# Mutating a minibinder against a bacterial MaoC-like protein

The target is a bacterial MaoC-like domain-containing protein, possibly a single domain of it, and the binder is a helical miniprotein of 71 residues.

Target sequence: MTDGFAEPGAPVHRLPHAEDYVTGAVHSLGAHRVTAEEIVSFARSYDPQPYHLDAQAGAASFFGGLVASGWHTGAIWMGLYVRAMLEGAKVEGSPGLESLRWHAPVRPGDVLHGRCEVGEIVPNPFRKDLVTVKKLGSLLREGETKPVMTLVLLARMLRRPASTDPTR

Starting binder: FEYFDKMSDYALVLYVAKEALHMKAMGQLDLSRPIVAKMYQIALKLDRTGDVDEVLEEFKKAWKILKKENE

Predicted structure:
């Protein structure tokens, strides 16, 4: 009888408003196992370099095998982040990334764990109900402490609406 | 806004101007507010010239007003 027990889904951190983010907090985003098929599929559309498309071309390259596009690793992190942290979140866009860095190749079979550390929380100069939360993202290969990819994502988030204090 | 008190004037000008330009591009900047429209014009001037010194005094005056409106 194997069907009566299920693991909880990927972690979900319900942080709907800017005030729910605490600088320095680290949130686990869950994991993603990388397949050769997804590497080739992504690269065919978005980064069709030979060492992302073909194992023999990868083996002949300086990577020594098929490797995922760096852009694919960014997309993996984004998917983990959205599912883990943005459910119910009051996000109003993003001015982009401050940085994106690829530190190590990612290969078929790798299991990548996503993390998001809350960085600076910057008030908006034009809207007092809005902040930018800097989100320091990383992907770590299972069993390793040095990330394969890091980024800093800027997310515009709403503050909680001003409360009507009943004692006033 | 206390966050901004620790920024140098140059860093603040660059930050606020960049935010104005991006929010305008995204349709998030309310130009019906006169001070916001003023800051957007300062941002455009800076973007065209690259000269922070040229806009610094105009920016500082506008910033005082914007900061007060957000209190």
């Amino acid at each position: 009888m194997t069907d009566g027990f299920a693991e909880p889904g990927a972690p979900v951190h319900r942080l709907p408003h800017a005030e729910d983010y605490v600088t320095g907090a680290v949130h686990s985003l869950g994991a993603h196992r990388v397949t050769a098929e997804e590497i080739v599929s992504f690269a065919r559309s978005y980064d069709p370099q030979p060492y992302h498309l073909d194992a023999q071309a990868g083996a002949a390259s300086f990577f020594g095998g098929l490797v995922a596009s760096g852009w694919h690793t960014g997309a993996i992190w984004m998917g983990l982040y959205v599912r883990a942290m943005l459910e119910g979140a009051k996000v109003e866009g993003s001015p982009g990334l401050e940085s994106l860095r690829w530190h190590a190749p990612v290969r078929p079979g790798d299991v990548l764990h996503g993390r998001c550390e809350v960085g600076e929380i910057v008030p908006n100069p034009f809207r007092k109900d809005l902040v930018t939360v800097k989100k320091l993202g990383s992907l770590l290969r299972e069993g390793e402490t040095k990330p394969v990819m890091t980024l800093v994502l800027l997310a515009r988030m709403l503050r909680r609406p001003a409360s009507t204090d009943p004692t006033r | 806004f206390e966050y901004f008190d620790k920024m140098s004037d140059y860093a603040l000008v660059l930050y606020v101007a960049k935010e104005a330009l991006h929010m305008k591009a995204m349709g998030q900047l309310d130009l019906s507010r006169p001070i916001v429209a003023k800051m957007y014009q300062i941002a455009l001037k800076l973007d065209r010239t690259g000269d922070v010194d040229e806009v610094l005094e105009e920016f500082k005056k506008a910033w005082k007003i914007l900061k007060k409106e957000n209190e």

The site comprises the target's strand residues E120, V122, P123, L130, T132 and R156, the loop from N124 through P125, F126 and R127 to K128, and loop residues E92, S94 and P95. Numbers above 71 always belong to the target, and lower ones to the binder unless stated. All structures and binding outcomes here are computed, not measured. Each variant is built on and compared with the working design, the best one so far.

## F4N/E19R

F4, in helix 1, rests on the target's V122, P123 and P125. E19, in helix 2, hydrogen-bonds to N124, touches P125 and F126, and forms a salt bridge with R156. Mutating both is expected to reduce affinity.

N4 trades its packing for a hydrogen bond to E120, while R19 touches only P95 and F126. Lost nonpolar contact and the broken salt bridge could both contribute.

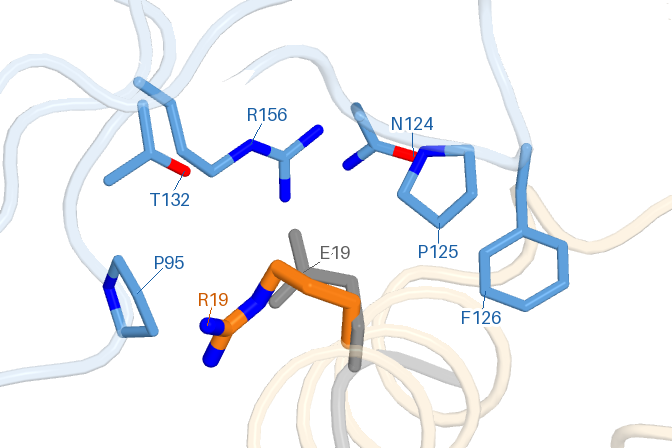
E19R near target N124, F126 and R156, with the old side chain gray, the new one orange and target residues blue. Each close-up shows one of several predicted models, with close polar atoms joined by dashes; the discussion ignores those that don't recur across predictions.

## A20R/M23F

In helix 2, A20 touches the target's F126, and M23 lies against N124 and F126. Predicted affinity decreases sharply.

No reliable complex emerges. The larger side chains may crowd the space that F126 occupies.

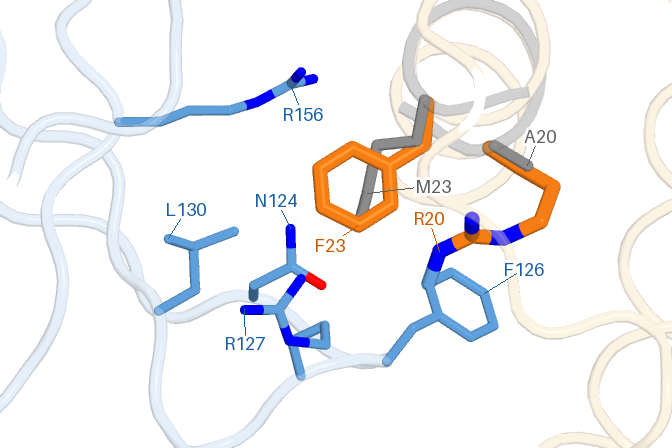
M23F and A20R with target N124, F126 and R127.

## Y3E/F4L/A20Y

Y3, in helix 1, hydrogen-bonds to the target's E120 and covers V122 and P123. F4 shares that patch, and A20 meets F126. The combination is computed to be strongly unfavorable.

The binding mode becomes uncertain. Possible causes include repulsion between E3 and E120, the loss of aromatic rings, and crowding at position 20.

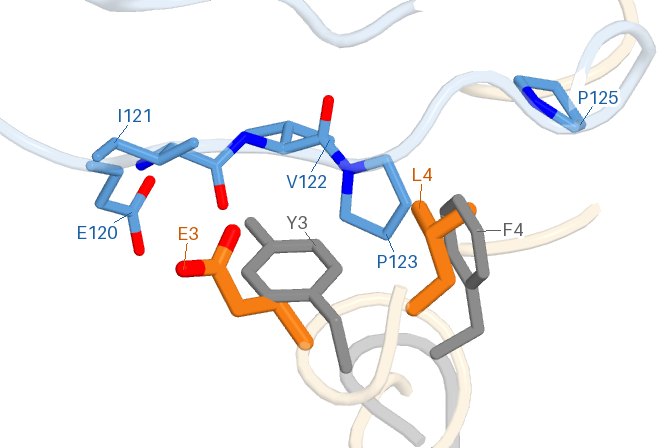
Y3E and F4L, overlaid on the earlier design's pose, beside target E120, V122, P123 and P125.

## F4M/E19A

F4 spans the target's V122, P123 and P125, while E19 engages N124 and R156. This pair is predicted to diminish binding.

M4 keeps the prolines but misses V122. A19 still touches P125 and F126 but cannot make the polar bonds. New contacts from Y15 and H22 apparently fail to compensate.

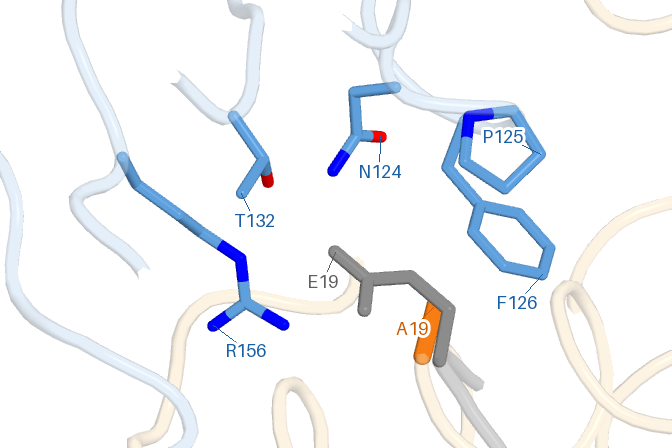
E19A with target N124, P125, F126 and R156.

## H22N

H22, in helix 2, touches the target's P95 and hydrogen-bonds to R156. Asparagine here is expected to enhance affinity, and the variant becomes the working design.

N22 keeps both interactions, and Y3 gains packing against E120. A compact neutral amide may suit the arginine better, though the contacts say little about why.

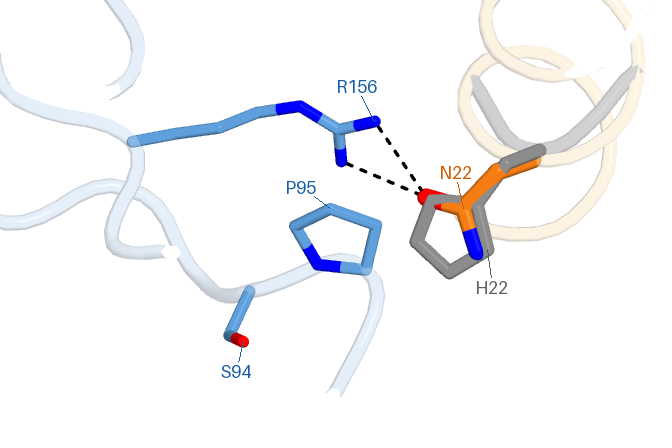
H22N with target S94, P95 and R156.

## Q41E/K61E/N70M

Q41 in helix 3 and K61 in helix 4 make no lasting target contact. N70, in helix 4, hydrogen-bonds to the backbone of P125. Predicted affinity increases, and all three mutations are carried forward.

M70 lies along F126, R127 and K128, while the glutamates stay off the interface. Methionine's broader reach over the loop is a plausible cause, but the added negative charge could also help near this basic stretch.

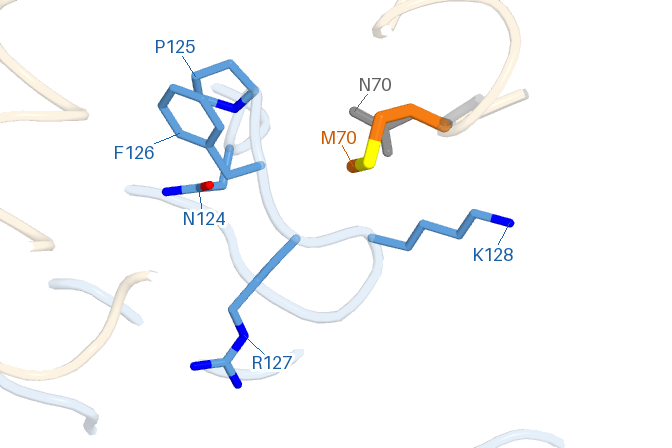
N70M along the target loop from N124 to K128.

## M23N

M23 now rests against the target's N124, F126 and R127. Its replacement is predicted to diminish binding substantially.

N23 hydrogen-bonds to N124 and R156, and M26 gains contacts around S94. However, E19 loses its bond to N124 and its contact with F126, and N22 loses its bond to R156. The amide seems to compete with its neighbors while removing nonpolar cover from F126.

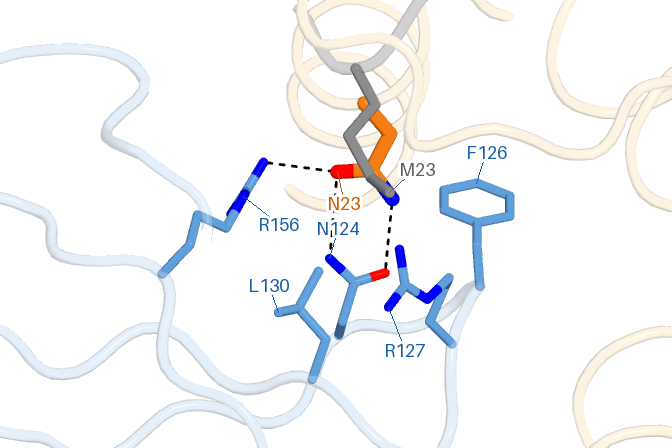
M23N with target N124, F126, R127 and R156.

## L66W

L66, in helix 4, sits against the target's F126. Tryptophan is computed to be unfavorable.

W66 retains that contact and hydrogen-bonds to the P125 backbone. Yet M70 leaves F126, R33 loses its bond to the F126 backbone, and F1 leaves P125. The bulky ring probably disturbs the fit around the loop.

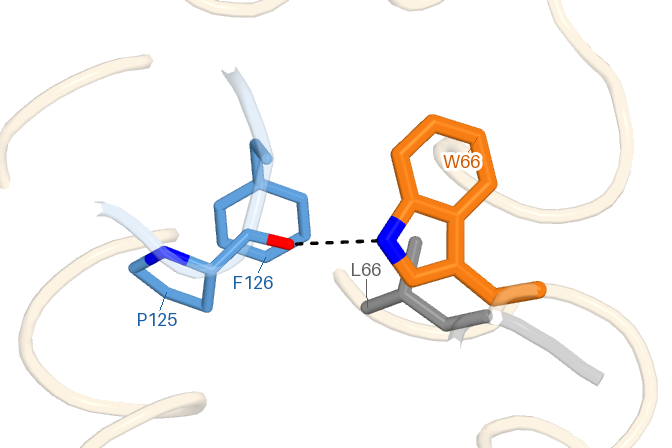
L66W beside target P125 and F126.

## E19R/M26Q

E19 pairs with the target's R156 and bonds to N124, while M26, also in helix 2, only grazes S94 and R156. Predicted affinity falls steeply.

Q26 gains a hydrogen bond to R156, but R19 brings a positive charge close to that same arginine and drops the N124 bond. Repulsion in place of a salt bridge is the likely problem.

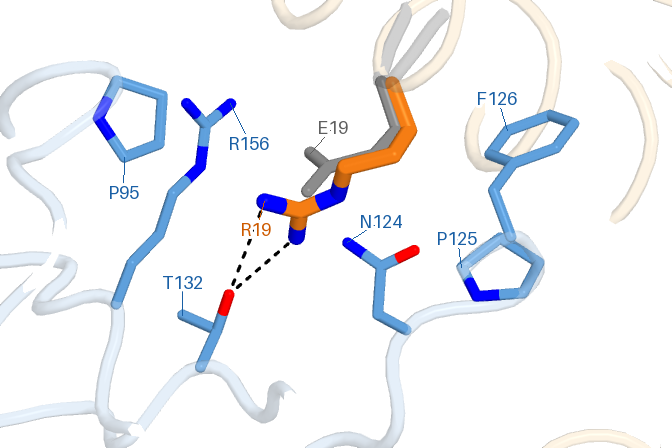
E19R with target N124, P125, F126 and R156.

## K38R/M70N

K38, in helix 3, has no persistent target contact, and M70 covers F126, R127 and K128. These mutations are expected to reduce affinity.

R38 stays off the interface, and N70 returns to its bond with the P125 backbone. This supports the idea that methionine's packing is worth more than that bond, although K38R is not tested separately.

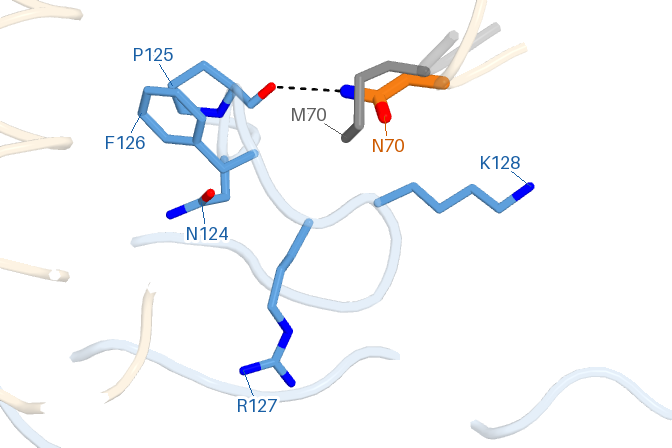
M70N with target P125, F126, R127 and K128.

## F1M/V16F/E71K

F1, at the N-terminus, touches the target's P125. V16, in helix 2, meets P125 and F126, and the C-terminal E71 brushes K128. The set is predicted to diminish binding greatly.

The binder cannot be placed with confidence. F16 may leave too little room for the target loop, but the three effects cannot be separated here.

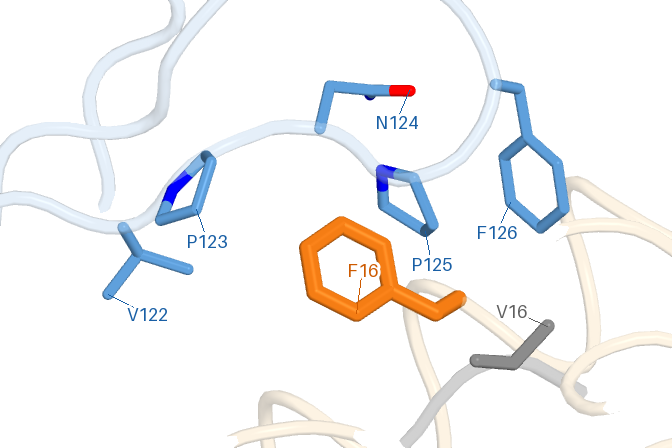
V16F near target V122, P125 and F126.

## F1M/A11D

F1 rests on the target's P125, whereas A11, in helix 2, has no stable target contact. The pair is computed to be favorable and joins the working design.

M1 keeps the P125 contact, D11 stays off the interface, and M70 now reaches P125 too. Closer enclosure of the proline may help, though neither mutation can be credited alone.

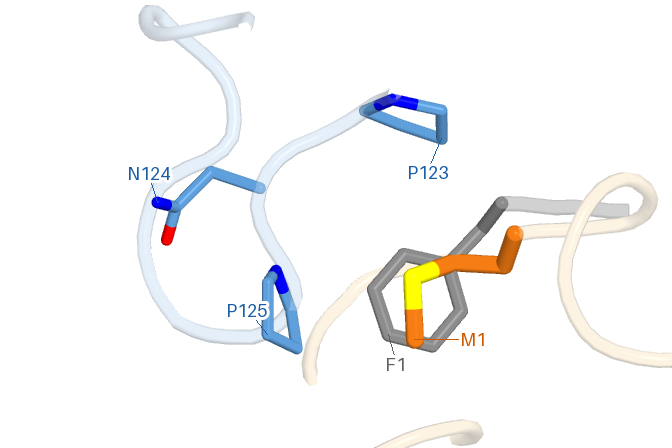
F1M beside target P123, N124 and P125.

## K18N/Q28M/V36H

K18, in helix 2, does not steadily touch the target. Loop residue Q28 hydrogen-bonds to R156 and the E92 backbone, and V36, in helix 3, contacts F126. Predicted affinity decreases.

N18 remains off the interface, and M28 only skims the target. H36 still touches F126, but R33 loses its backbone bond there. Missing hydrogen bonds and a more polar neighbor for F126 are possible causes.

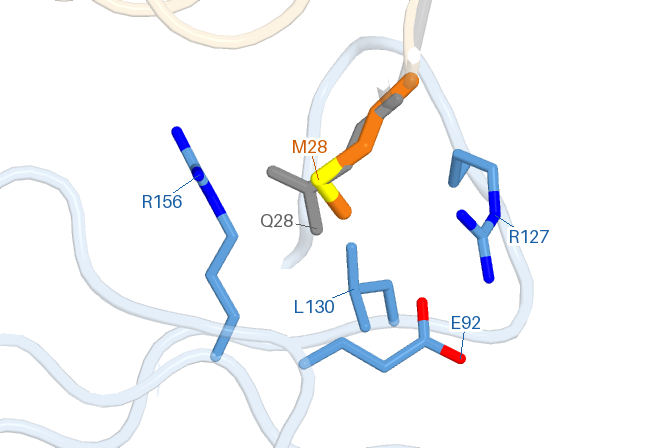
Q28M with target E92, R127, L130 and R156.

## F4I

F4 covers the target's V122, P123 and P125. Isoleucine is expected to reduce affinity markedly.

I4 reaches only V122. Y3 loses its E120 bond and P123 contact, and M1 shifts from P125 to P123. A branched side chain apparently cannot replace the flat ring, which stacks well against prolines.

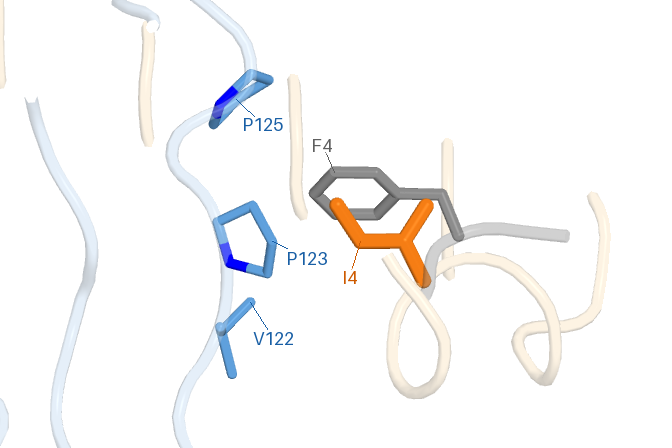
F4I with target V122, P123 and P125.

## F4E

The same F4, lying across the target's valine and prolines, becomes glutamate. This is computed to be unfavorable.

E4 holds no lasting contact, although Y15 gains one with P125. Losing the aromatic cover is again the likely cost. The contacts do not fully explain why isoleucine fares worse.

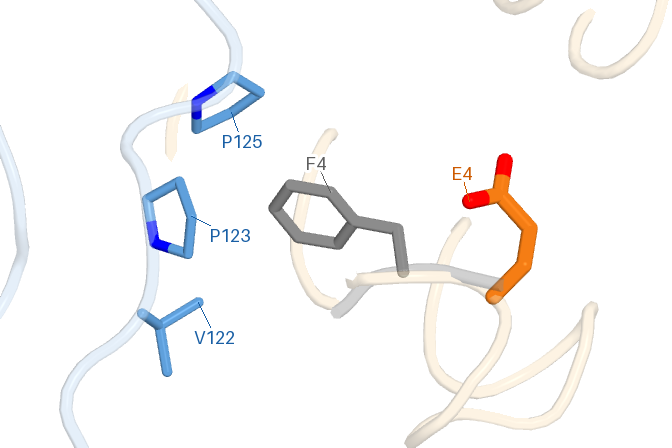
F4E with target V122, P123 and P125.

## L29D/V36L/E71Q

Loop residue L29 and helix 3 residue V36 both touch the target's F126, while E71 grazes K128. Predicted affinity drops heavily.

No dependable binding mode is found. A charged aspartate beside the phenyl ring is a likely liability, and the longer L36 could add crowding.

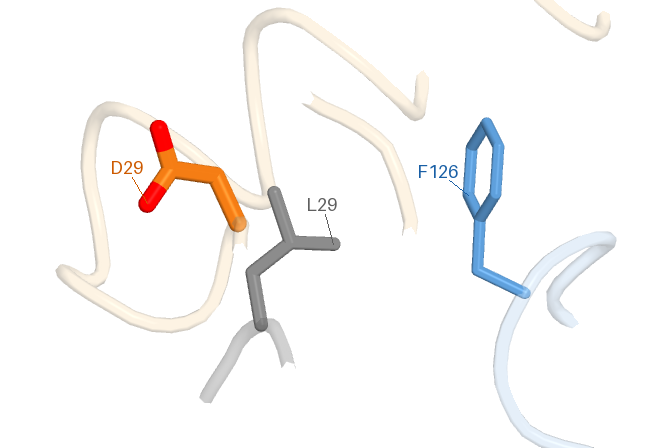
L29D beside target F126.

## K18N

K18, which makes no steady target contact, is now mutated alone. The change is predicted to diminish binding.

N18 makes no steady contact either, yet M1 leaves P125 and Y3 exchanges its E120 bond for one to K134. The effect seems indirect, perhaps because asparagine suits a helix less well. K18N may therefore explain some of the K18N/Q28M/V36H result.

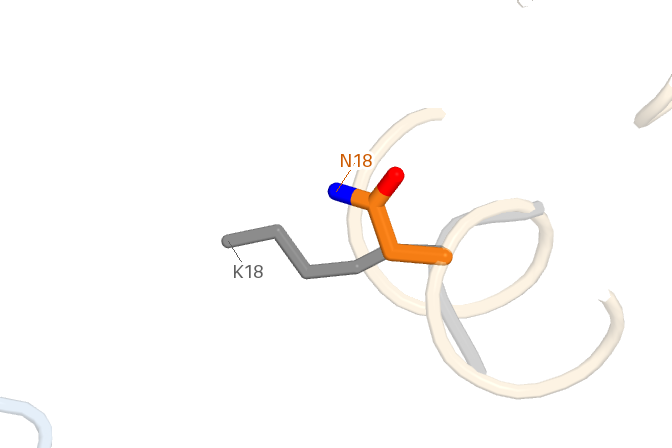
K18N, with no target residue close enough to be drawn.

## N22W/W63L

N22 touches the target's P95 and bonds to R156, and W63, in helix 4, lies on P125. The pair is computed to be highly unfavorable.

W22 presses against S94, P95 and R156 without the hydrogen bond, L63 falls short of the target, and Q28 loses its E92 bond. Excess bulk at one position and too little at the other may both matter.

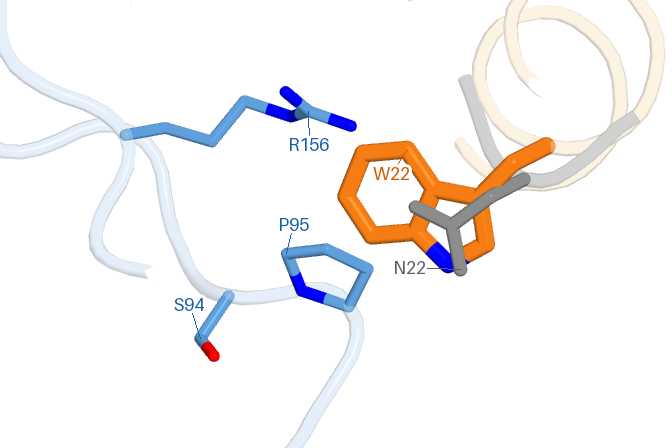
N22W with target S94, P95 and R156.

## E71K

The terminal E71 makes only glancing contact with the target's K128. Predicted affinity is essentially unchanged, and the mutation is not kept.

K71 has no regular contact, so this charge seems unimportant. With F1M also tolerated alongside A11D, V16F becomes the main suspect in F1M/V16F/E71K.

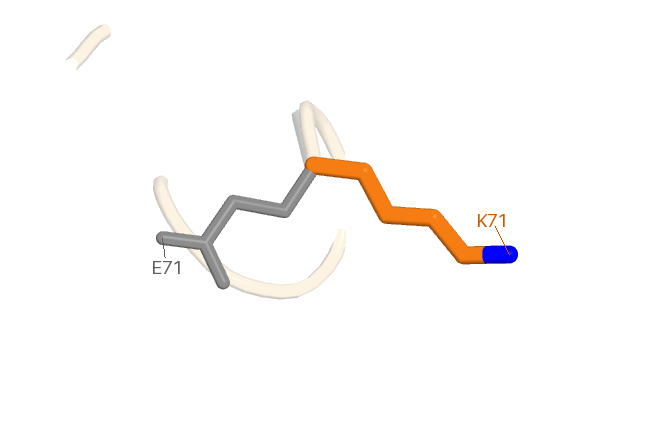
E71K, with no target residue near enough to be shown.

## The final design

The best design carries F1M/A11D/H22N/Q41E/K61E/N70M. Its interface is modeled with confidence, and its predicted affinity is far higher than that of the start.

Final binder: MEYFDKMSDYDLVLYVAKEALNMKAMGQLDLSRPIVAKMYEIALKLDRTGDVDEVLEEFKEAWKILKKEME

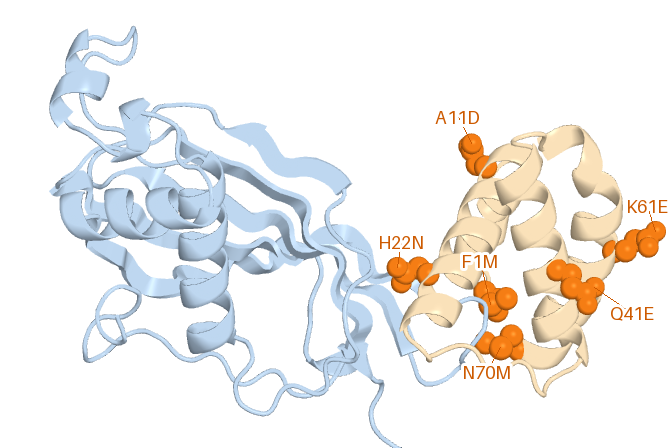
The final complex, with the target pale blue, the binder pale orange and side chains that differ from the start as orange spheres.

## What the target wants from a binder

The predictions favor a close-fitting, largely nonpolar pocket around the target's P125 and F126. Binder residues V16, A20, M23, L29, V36, M39, W63 and L66 line it, M1 and M70 add flexible cover, and R33 bonds to the loop backbone. Beside it, the target's V122 and P123 are best served by aromatic rings, F4 in particular, with Y3 also bonding to E120.

Around the target's R156, the predictions favor an acid at binder position 19 and neutral amides at 22 and 28. They disfavor a positive charge at 19, extra bulk at 16, 20, 22 or 66, and polar replacements at 23 or 29, although much of this evidence comes from combined mutations. A new hydrogen bond is not expected to pay for disrupted packing, and even a residue off the interface, such as K18, can affect predicted binding.